A glutamine in a short loop between two strands lay at the heart of this site on a thioredoxin-dependent peroxiredoxin from the PVC group, with charged side chains and a hydrophobic patch nearby. The binder was an antibody Fv. None of its variants was made or assayed; structures and binding effects alike were computed.

Target: MFASSKNSSFPIGSAAPAVTAIDHNGDAIDLGEALSEKLSLVFFYPKAHTPGCTQQACSLRDAFSLLQEKGVQVFGVSSDSPKSQKSFRDKNALPYTLISDKKSVIANAFGKSRWSRHAYLFNQGVLIWKDTHGATASQGEEAIAALKALGLY

Starting binder: VH: EVQLVQSGAEVKKPGASVKVSCKASGYTFPGLRIHWVRQAPGQGLEWIGGIQPVTGRTKYRRKFQGRVTMTADTSTSTVYMELSSLRSEDTAVYYCTRRGFLAGYYYLDYWGQGTLVTVSS VL: DVQVTQSPSSLSASVGDRVTITCRSSQSLLDSNGKSDLSWYLHKPGKAPQLLIYGASRLASGVPDRFSGSGSGTDFTLTISSLQPEDFATYYCLQNVYSLYTFGQGTKVEIK

Predicted starting complex, target first:
């Protein structure tokens, strides 16, 4: 389903992929299970420690209390190592989980190229919203707007 | 209008299996979890387990692990609960119910009408 | 496993009475932002259970405002401010914070 078009790749209504992940502490997590349990935002950034990705992550940090109050788990994903993700998380006081996707297993399961900035919202394991033109400084506001538009706010 | 319509009452002998169906209709969100809850005569409500119909992921209460199987057919919007190796204490009304979500809270908001399963020799 | 214990197991009351039912969890039901995901249900013989309260204190759609919920962490209360004839039923709390859901034992509210 990923070969023909970026807009038709991983369409709304798709099941959350059955993937495992390595978090910023080097610990394994069952990402597929986590996305299936609760309303979850997964955002992809090209590379940690860069200005655009820092703006995106910090925008979500600044919105995090409200996202949490609305029941949203947040996962940031890039191909950076666990150590680099932890450094990025610590330097910017990010309160959510960062995932090291060094082999692009997760990105491929979502049908995204490794250099694009995407955001995805799953409700109980089903994709309900995506943005393949992900924001930087306004990513937190756009996530809140998506929740409002979906009647989840 | 959200509806969960279950299959009819069943009478089974000890050692047999039963498969109860639950057909969902009337809601616009794809893929909400369906849970199963039972009430034996003179007893309270007991959670059995749940399934996410789109992913097929299941969770079962430990005492049912190995005897219960939940499946889904998304083309017909139907979930099934099969309970094997039936005993007399499995006599109960079995309910399917939907797990709703609002503002970070999950709850069982719509319920099927119930299916009486009687296990007797 | 998380245990959830209701008190009392039964009570007798008259129409118009204020009724209070408690639910105690063996483990805290607080999430990371201080919210407790505990719900209350009403059940009558021959009928499906009906959701009354979610998130410890939030009234479900269509439920009369004589029902209210309170509490956080481990101790929760369902209150019926003025009991009506249709309120004689068995009431259950449910924890669904932990992955294996647990109902309380039930509280039967009887007339007189």
């Amino acid at each position: 389903m990923f070969a023909s078009s970026k807009n038709s790749s991983f369409p709304i209504g798709s099941a959350a992929p059955a993937v495992t992940a390595i978090d910023h502490n080097g610990d394994a997590i069952d990402l597929g299970e986590a996305l299936s349990e609760k309303l979850s935002l997964v955002f992809f950034y090209p590379k940690a420690h860069t200005p655009g990705c820092t703006q995106q992550a910090c925008s979500l940090r600044d919105a995090f209390s409200l996202l949490q109050e609305k029941g949203v788990q947040v996962f940031g994903v890039s191909s950076d190592s666990p150590k680099s993700q932890k450094s990025f998380r610590d330097k910017n006081a990010l309160p959510y989980t960062l995932i090291s996707d060094k082999k692009s297993v997760i990105a491929n399961a979502f049908g995204k190229s490794r250099w694009s900035r995407h955001a995805y919202l799953f409700n109980q394991g089903v994709l309900i919203w995506k943005d393949t033109h992900g924001a930087t400084a306004s990513q937190g506001e756009e996530a809140i707007a998506a929740l409002k538009a979906l009647g989840l706010y | 209008e959200v509806q969960l319509v279950q299959s009819g009452a069943e009478v089974k002998k000890p050692g047999a299996s039963v498969k109860v169906s639950c057909k969902a209709s009337g809601y616009t969100f794809p893929g909400l979890r369906i849970h199963w809850v039972r009430q034996a005569p003179g007893q309270g409500l007991e959670w059995i387990g749940g399934i996410q119909p789109v992913t097929g992921r299941t969770k079962y209460r430990r005492k049912f692990q190995g005897r219960v199987t939940m499946t889904a057919d998304t083309s017909t919007s139907t979930v099934y609960m099969e309970l094997s190796s039936l005993r007399s204490e499995d006599t109960a009304v079995y309910y399917c119910t939907r797990r709703g979500f609002l503002a970070g809270y999950y709850y069982l908001d719509y319920w099927g009408q119930g299916t009486l399963v009687t296990v007797s020799s | 496993d998380v245990q959830v214990t209701q008190s009392p197991s039964s009570l007798s009351a008259s129409v118009g009475d204020r009724v209070t039912i408690t639910c105690r969890s063996s483990q805290s039901l607080l999430d990371s932002n201080g919210k407790s995901d505990l719900s209350w249900y009403l059940h009558k013989p021959g009928k499906a259970p009906q959701l009354l309260i979610y998130g410890a204190s939030r009234l479900a759609s269509g439920v009369p405002d004589r029902f209210s919920g309170s509490g956080s962490g481990t101790d929760f209360t369902l209150t019926i401010s003025s009991l009506q004839p249709e309120d004689f039923a068995t009431y259950y709390c449910l924890q669904n914070v932990y992955s294996l859901y647990t109902f309380g034992q039930g509280t039967k509210v009887e007339i007189k």

Numbering is sequential along each chain. HC and LC mark the binder's heavy and light chains, and unprefixed residues belong to the target. Initially, HC Q52, HC R99 and HC Y106 met that glutamine, Q124, while basic HC residues faced E33 and E37.

## Trial 1: HC A103E

With HC A103E present, the binder's hold was predicted to tighten. This CDR-H3 alanine had only grazed E69, K70 and L152, whereas glutamate formed a salt bridge with K70, the likely source of the gain. Nearby, HC F101 traded L39 for N123. The variant became the parent sequence.

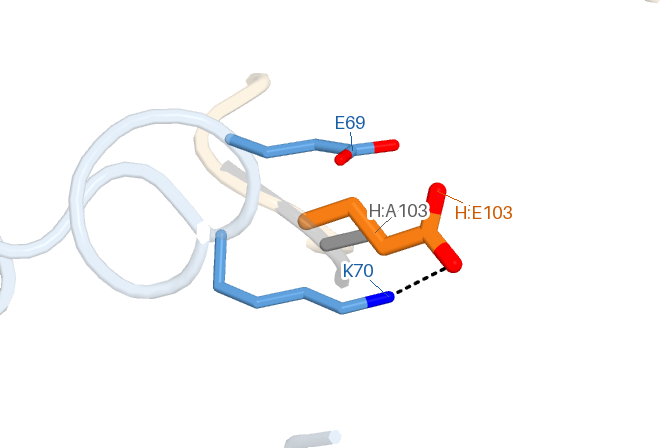
HC A103E beside E69 and K70, with the old side chain gray, the new one orange and target residues blue. Only one of the repeated predictions is pictured each time, with dashes for its possible hydrogen bonds; a bond that most other predictions lack is treated as absent in the text.

## Trial 2: HC G104D

Given HC G104D, binding was expected to be greatly diminished. The glycine had made a main-chain hydrogen bond with the backbone of K70, and the variant could not be placed reliably. So close an approach probably left no room for a side chain.

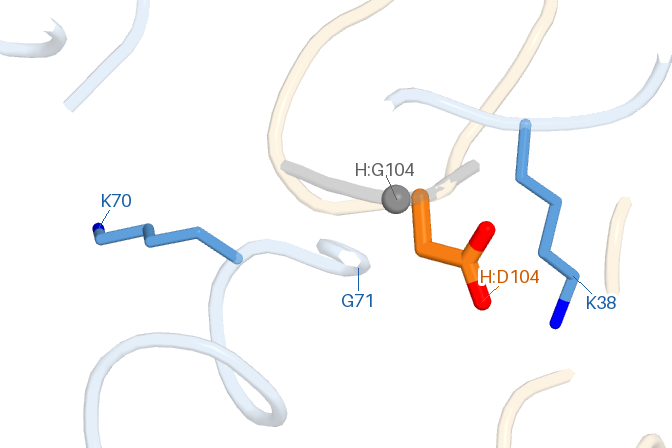
HC G104D with target K38, K70 and G71.

## Trial 3: LC N33H

With LC N33H, the modelled association seemed to deteriorate. The CDR-L1 asparagine had rested against Q68 and G71, at the end of a helix. Histidine merely brushed these, V72 and Q73, suggesting that its rigid ring could not settle there.

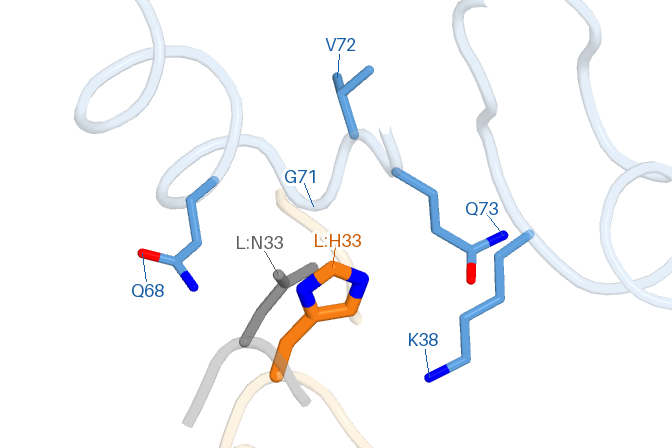
LC N33H near target Q68, G71, V72 and Q73.

## Trial 4: LC D31N

LC D31N made the antibody a far worse binder in the prediction. The aspartate, also in CDR-L1, had formed a salt bridge with K38. Asparagine keeps the shape but drops the charge, which pointed to electrostatics, though no dependable pose emerged to inspect.

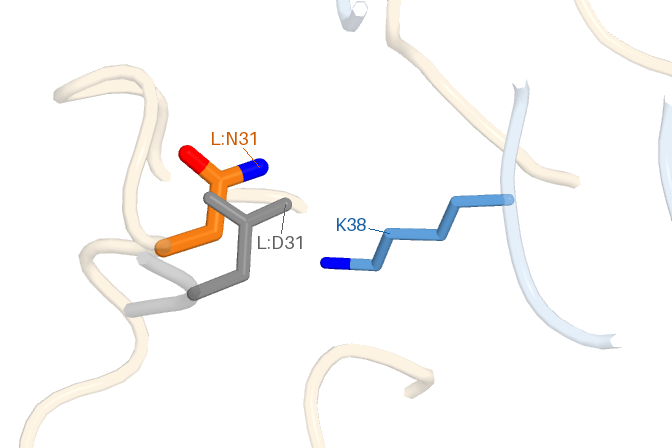
LC D31N and target K38.

## Trial 5: HC R99N

Computed affinity for HC R99N improved on the parent sequence. The CDR-H3 arginine had engaged both the charge and the backbone of E37; asparagine instead made a backbone hydrogen bond to Q124. HC R33 shifted from E37 toward Q124, and HC Y106 gained a hydrogen bond to N123. Perhaps the smaller residue let its neighbours settle better. The swap was kept.

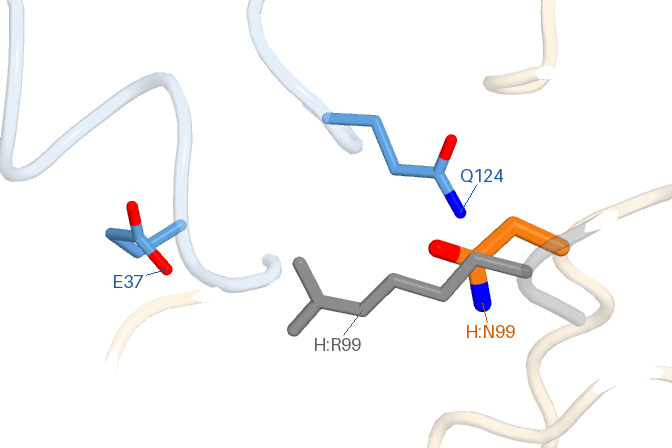
HC R99N with target E37 and Q124.

## Trial 6: HC F101L

The HC F101L variant looked, as modelled, like a far better binder than the parent sequence. Phenylalanine had lain against L39 and L152; leucine kept both and added N123. In CDR-H1, HC F29 now reached I128 and L152, and HC P30 reached G13, although some contacts with Q124 lapsed. The compact leucine plausibly let the heavy chain sit closer on the hydrophobic patch. This swap was carried forward.

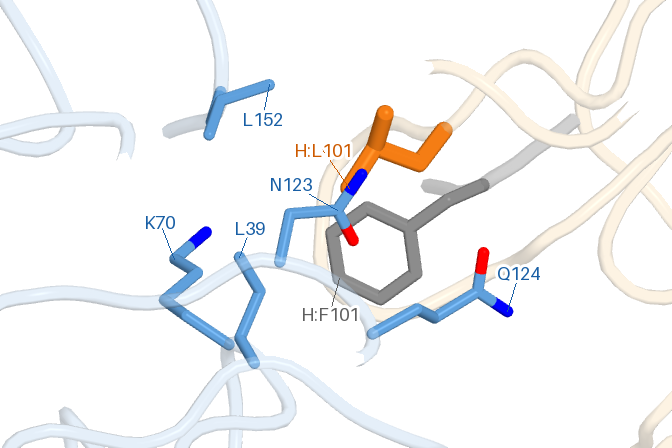
HC F101L among target L39, N123, Q124 and L152.

## Trial 7: HC L102Y

Once HC L102Y was in place, the predicted grip loosened. Leucine had touched L152, and tyrosine spread onto G151 and Y153 too, at the target's C-terminus. However, LC N33 lost its hydrogen bonds to Q68, so broader packing here may have cost the fit elsewhere.

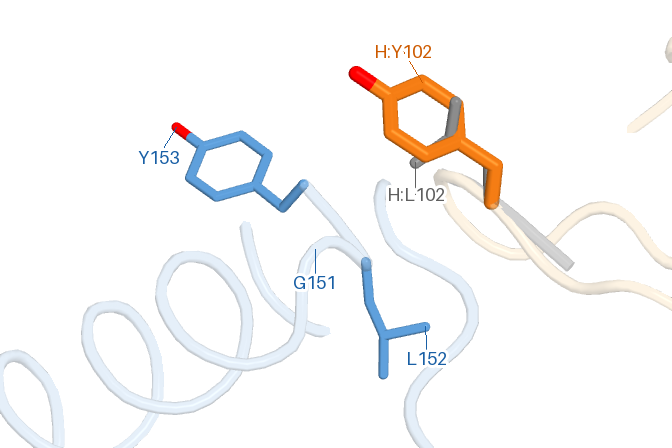
HC L102Y beside target G151, L152 and Y153.

## Trial 8: HC T55L

For HC T55L, much weaker binding was expected. The CDR-H2 threonine had sat against A15 and G125, and leucine added V126. But HC Q52 lost its bond to the Q124 backbone, HC V54 left A15 and HC P30 left G13. The extra bulk probably wedged this region apart, outweighing salt bridges gained at K38 and K70.

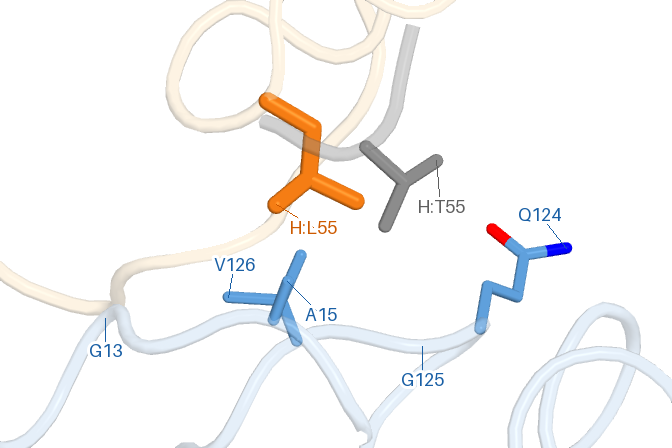
HC T55L with target A15, G125 and V126.

## Trial 9: HC R33G

With HC R33G, the computed association deteriorated sharply. The CDR-H1 arginine had bonded to the S36 backbone, paired with E37 and leaned on Q124. Glycine held no lasting contact, and the binder shifted, moving this loop toward L150 and G151. The arginine had apparently helped fix the orientation.

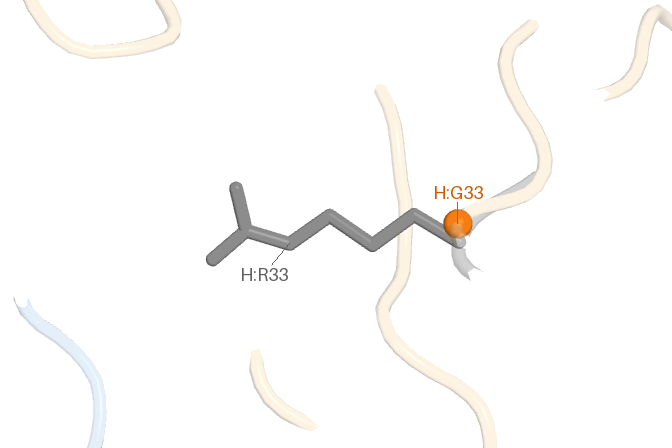
HC R33G, with the old binder laid onto the new pose and no target residue near enough to draw.

## Trial 10: HC Y106K

HC Y106K was predicted to make the antibody bind far worse. The CDR-H3 tyrosine had packed against K38 and Q124 while hydrogen bonding to N123 and the L39 backbone. The variant had no trustworthy pose; presumably lysine could not replace the ring and hydroxyl, and its charge was unwelcome beside K38.

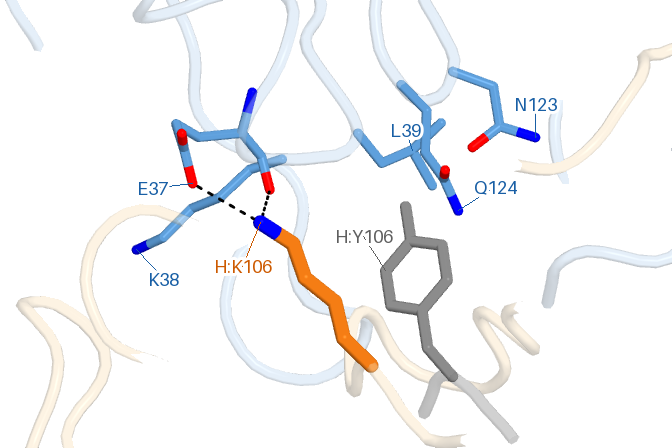
HC Y106K among target K38, L39, N123 and Q124.

## Trial 11: HC Y106R

Predicted affinity for HC Y106R fell steeply from that of the parent sequence. Again, the binder's placement was uncertain. Arginine offers a flat group and hydrogen-bond donors, but shares lysine's charge and flexibility, so the niche between K38 and Q124 seemed to prefer a neutral aromatic.

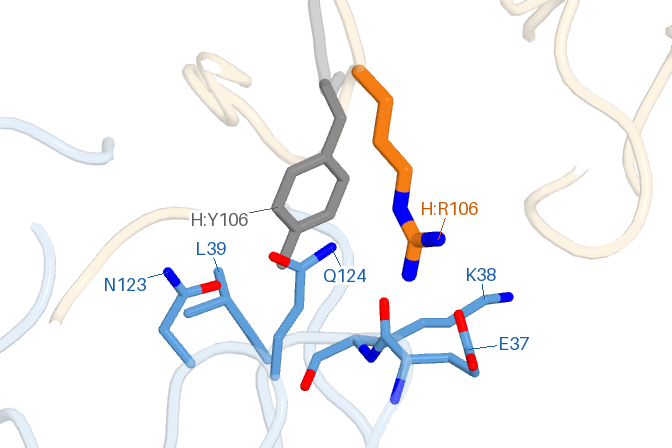
HC Y106R laid onto the earlier pose, with target K38, L39, N123 and Q124.

## Trial 12: HC V54F

The HC V54F variant was modelled as a poorer binder than the parent sequence. The CDR-H2 valine had fitted against A15 and V126; phenylalanine kept V126 but exchanged A15 for G13. HC P30 lost G13 and I128, and HC T55 lost G125, as though the ring had crowded them off.

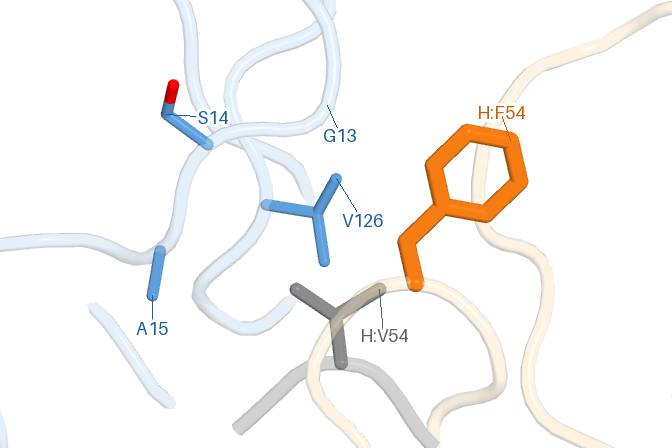
HC V54F near target G13, S14, A15 and V126.

## Trial 13: LC N33R

With LC N33R present, the predicted hold stayed about the same. Asparagine's hydrogen bonds to Q68 gave way to packing along Q68, E69 and G71 and a bond to the E69 backbone, which LC K35 lost. Unlike histidine, flexible arginine stayed close, in what looked like an even trade. The parent sequence stood.

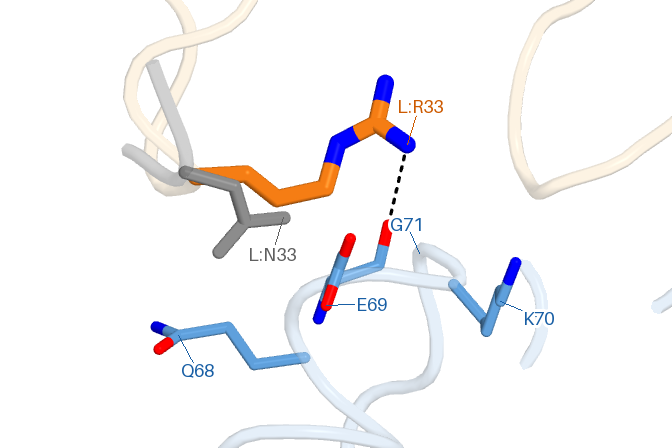
LC N33R alongside target Q68, E69, K70 and G71.

## Trial 14: HC Q52N

Given HC Q52N, expected binding was essentially unaltered. The shorter CDR-H2 amide still bonded to the Q124 backbone but no longer touched V126, while LC D31 regained its salt bridge with K38. Keeping the hydrogen bond may have sufficed. The swap was not adopted.

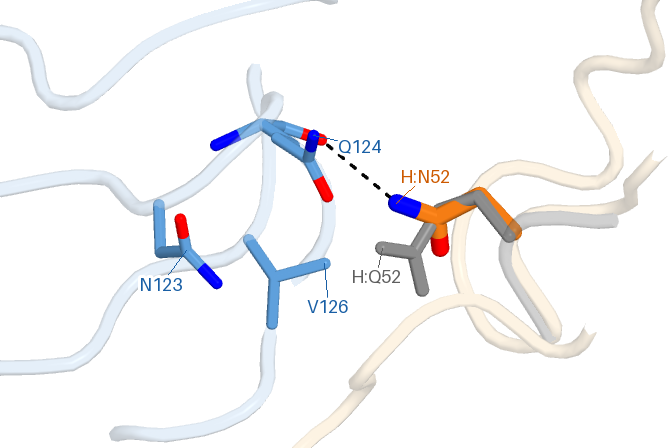
HC Q52N with target N123, Q124 and V126.

## Trial 15: LC K35Y

With LC K35Y, the modelled association worsened greatly. The CDR-L1 lysine had lain against E69 and bonded to its backbone. Tyrosine did likewise and also reached K70 and G71, so the contacts did not explain the drop. Losing positive charge near E69 was one possibility.

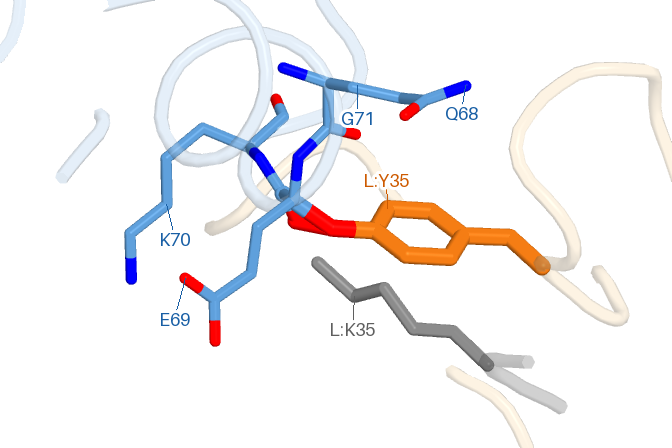
LC K35Y beside target E69, K70 and G71.

## What the target wanted

The best design was HC A103E + HC R99N + HC F101L, predicted to bind far better than the start, with a confidently modelled interface.

Final binder: VH: EVQLVQSGAEVKKPGASVKVSCKASGYTFPGLRIHWVRQAPGQGLEWIGGIQPVTGRTKYRRKFQGRVTMTADTSTSTVYMELSSLRSEDTAVYYCTRNGLLEGYYYLDYWGQGTLVTVSS VL: DVQVTQSPSSLSASVGDRVTITCRSSQSLLDSNGKSDLSWYLHKPGKAPQLLIYGASRLASGVPDRFSGSGSGTDFTLTISSLQPEDFATYYCLQNVYSLYTFGQGTKVEIK

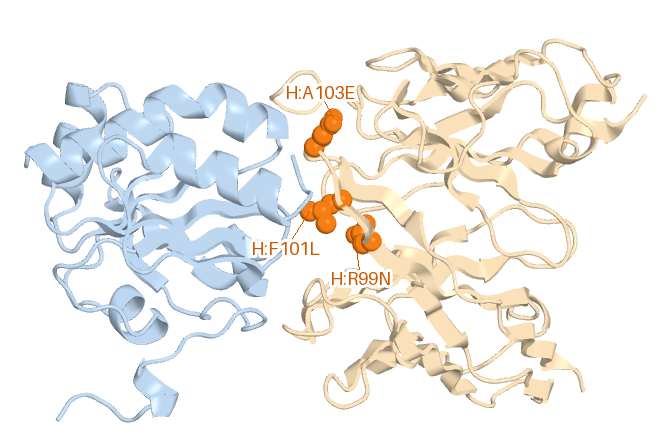
The final complex, with the target pale blue, the binder pale orange and the side chains of HC A103E + HC R99N + HC F101L as orange spheres.

The predictions favored an interface carried by arginine at HC 33 against S36 and E37, tyrosine at HC 106 between K38 and Q124, and glycine at HC 104 against the K70 backbone. They preferred leucine over the aromatics tried at HC 101 and HC 102, near L152, and small branched residues at HC 54 and HC 55, near A15. Asparagine beat arginine at HC 99, and either amide served at HC 52.

Acidic residues were favored at HC 103 and LC 31, although neither salt bridge persisted in the final model, where HC E103 bonded backbone to backbone with L152. Near Q68 and E69, the preference was for lysine at LC 35 and asparagine or arginine, rather than histidine, at LC 33. The changes to avoid were added bulk at snug positions, positive charge at HC 106, and removal of the charged side chains at HC 33, LC 31 and LC 35.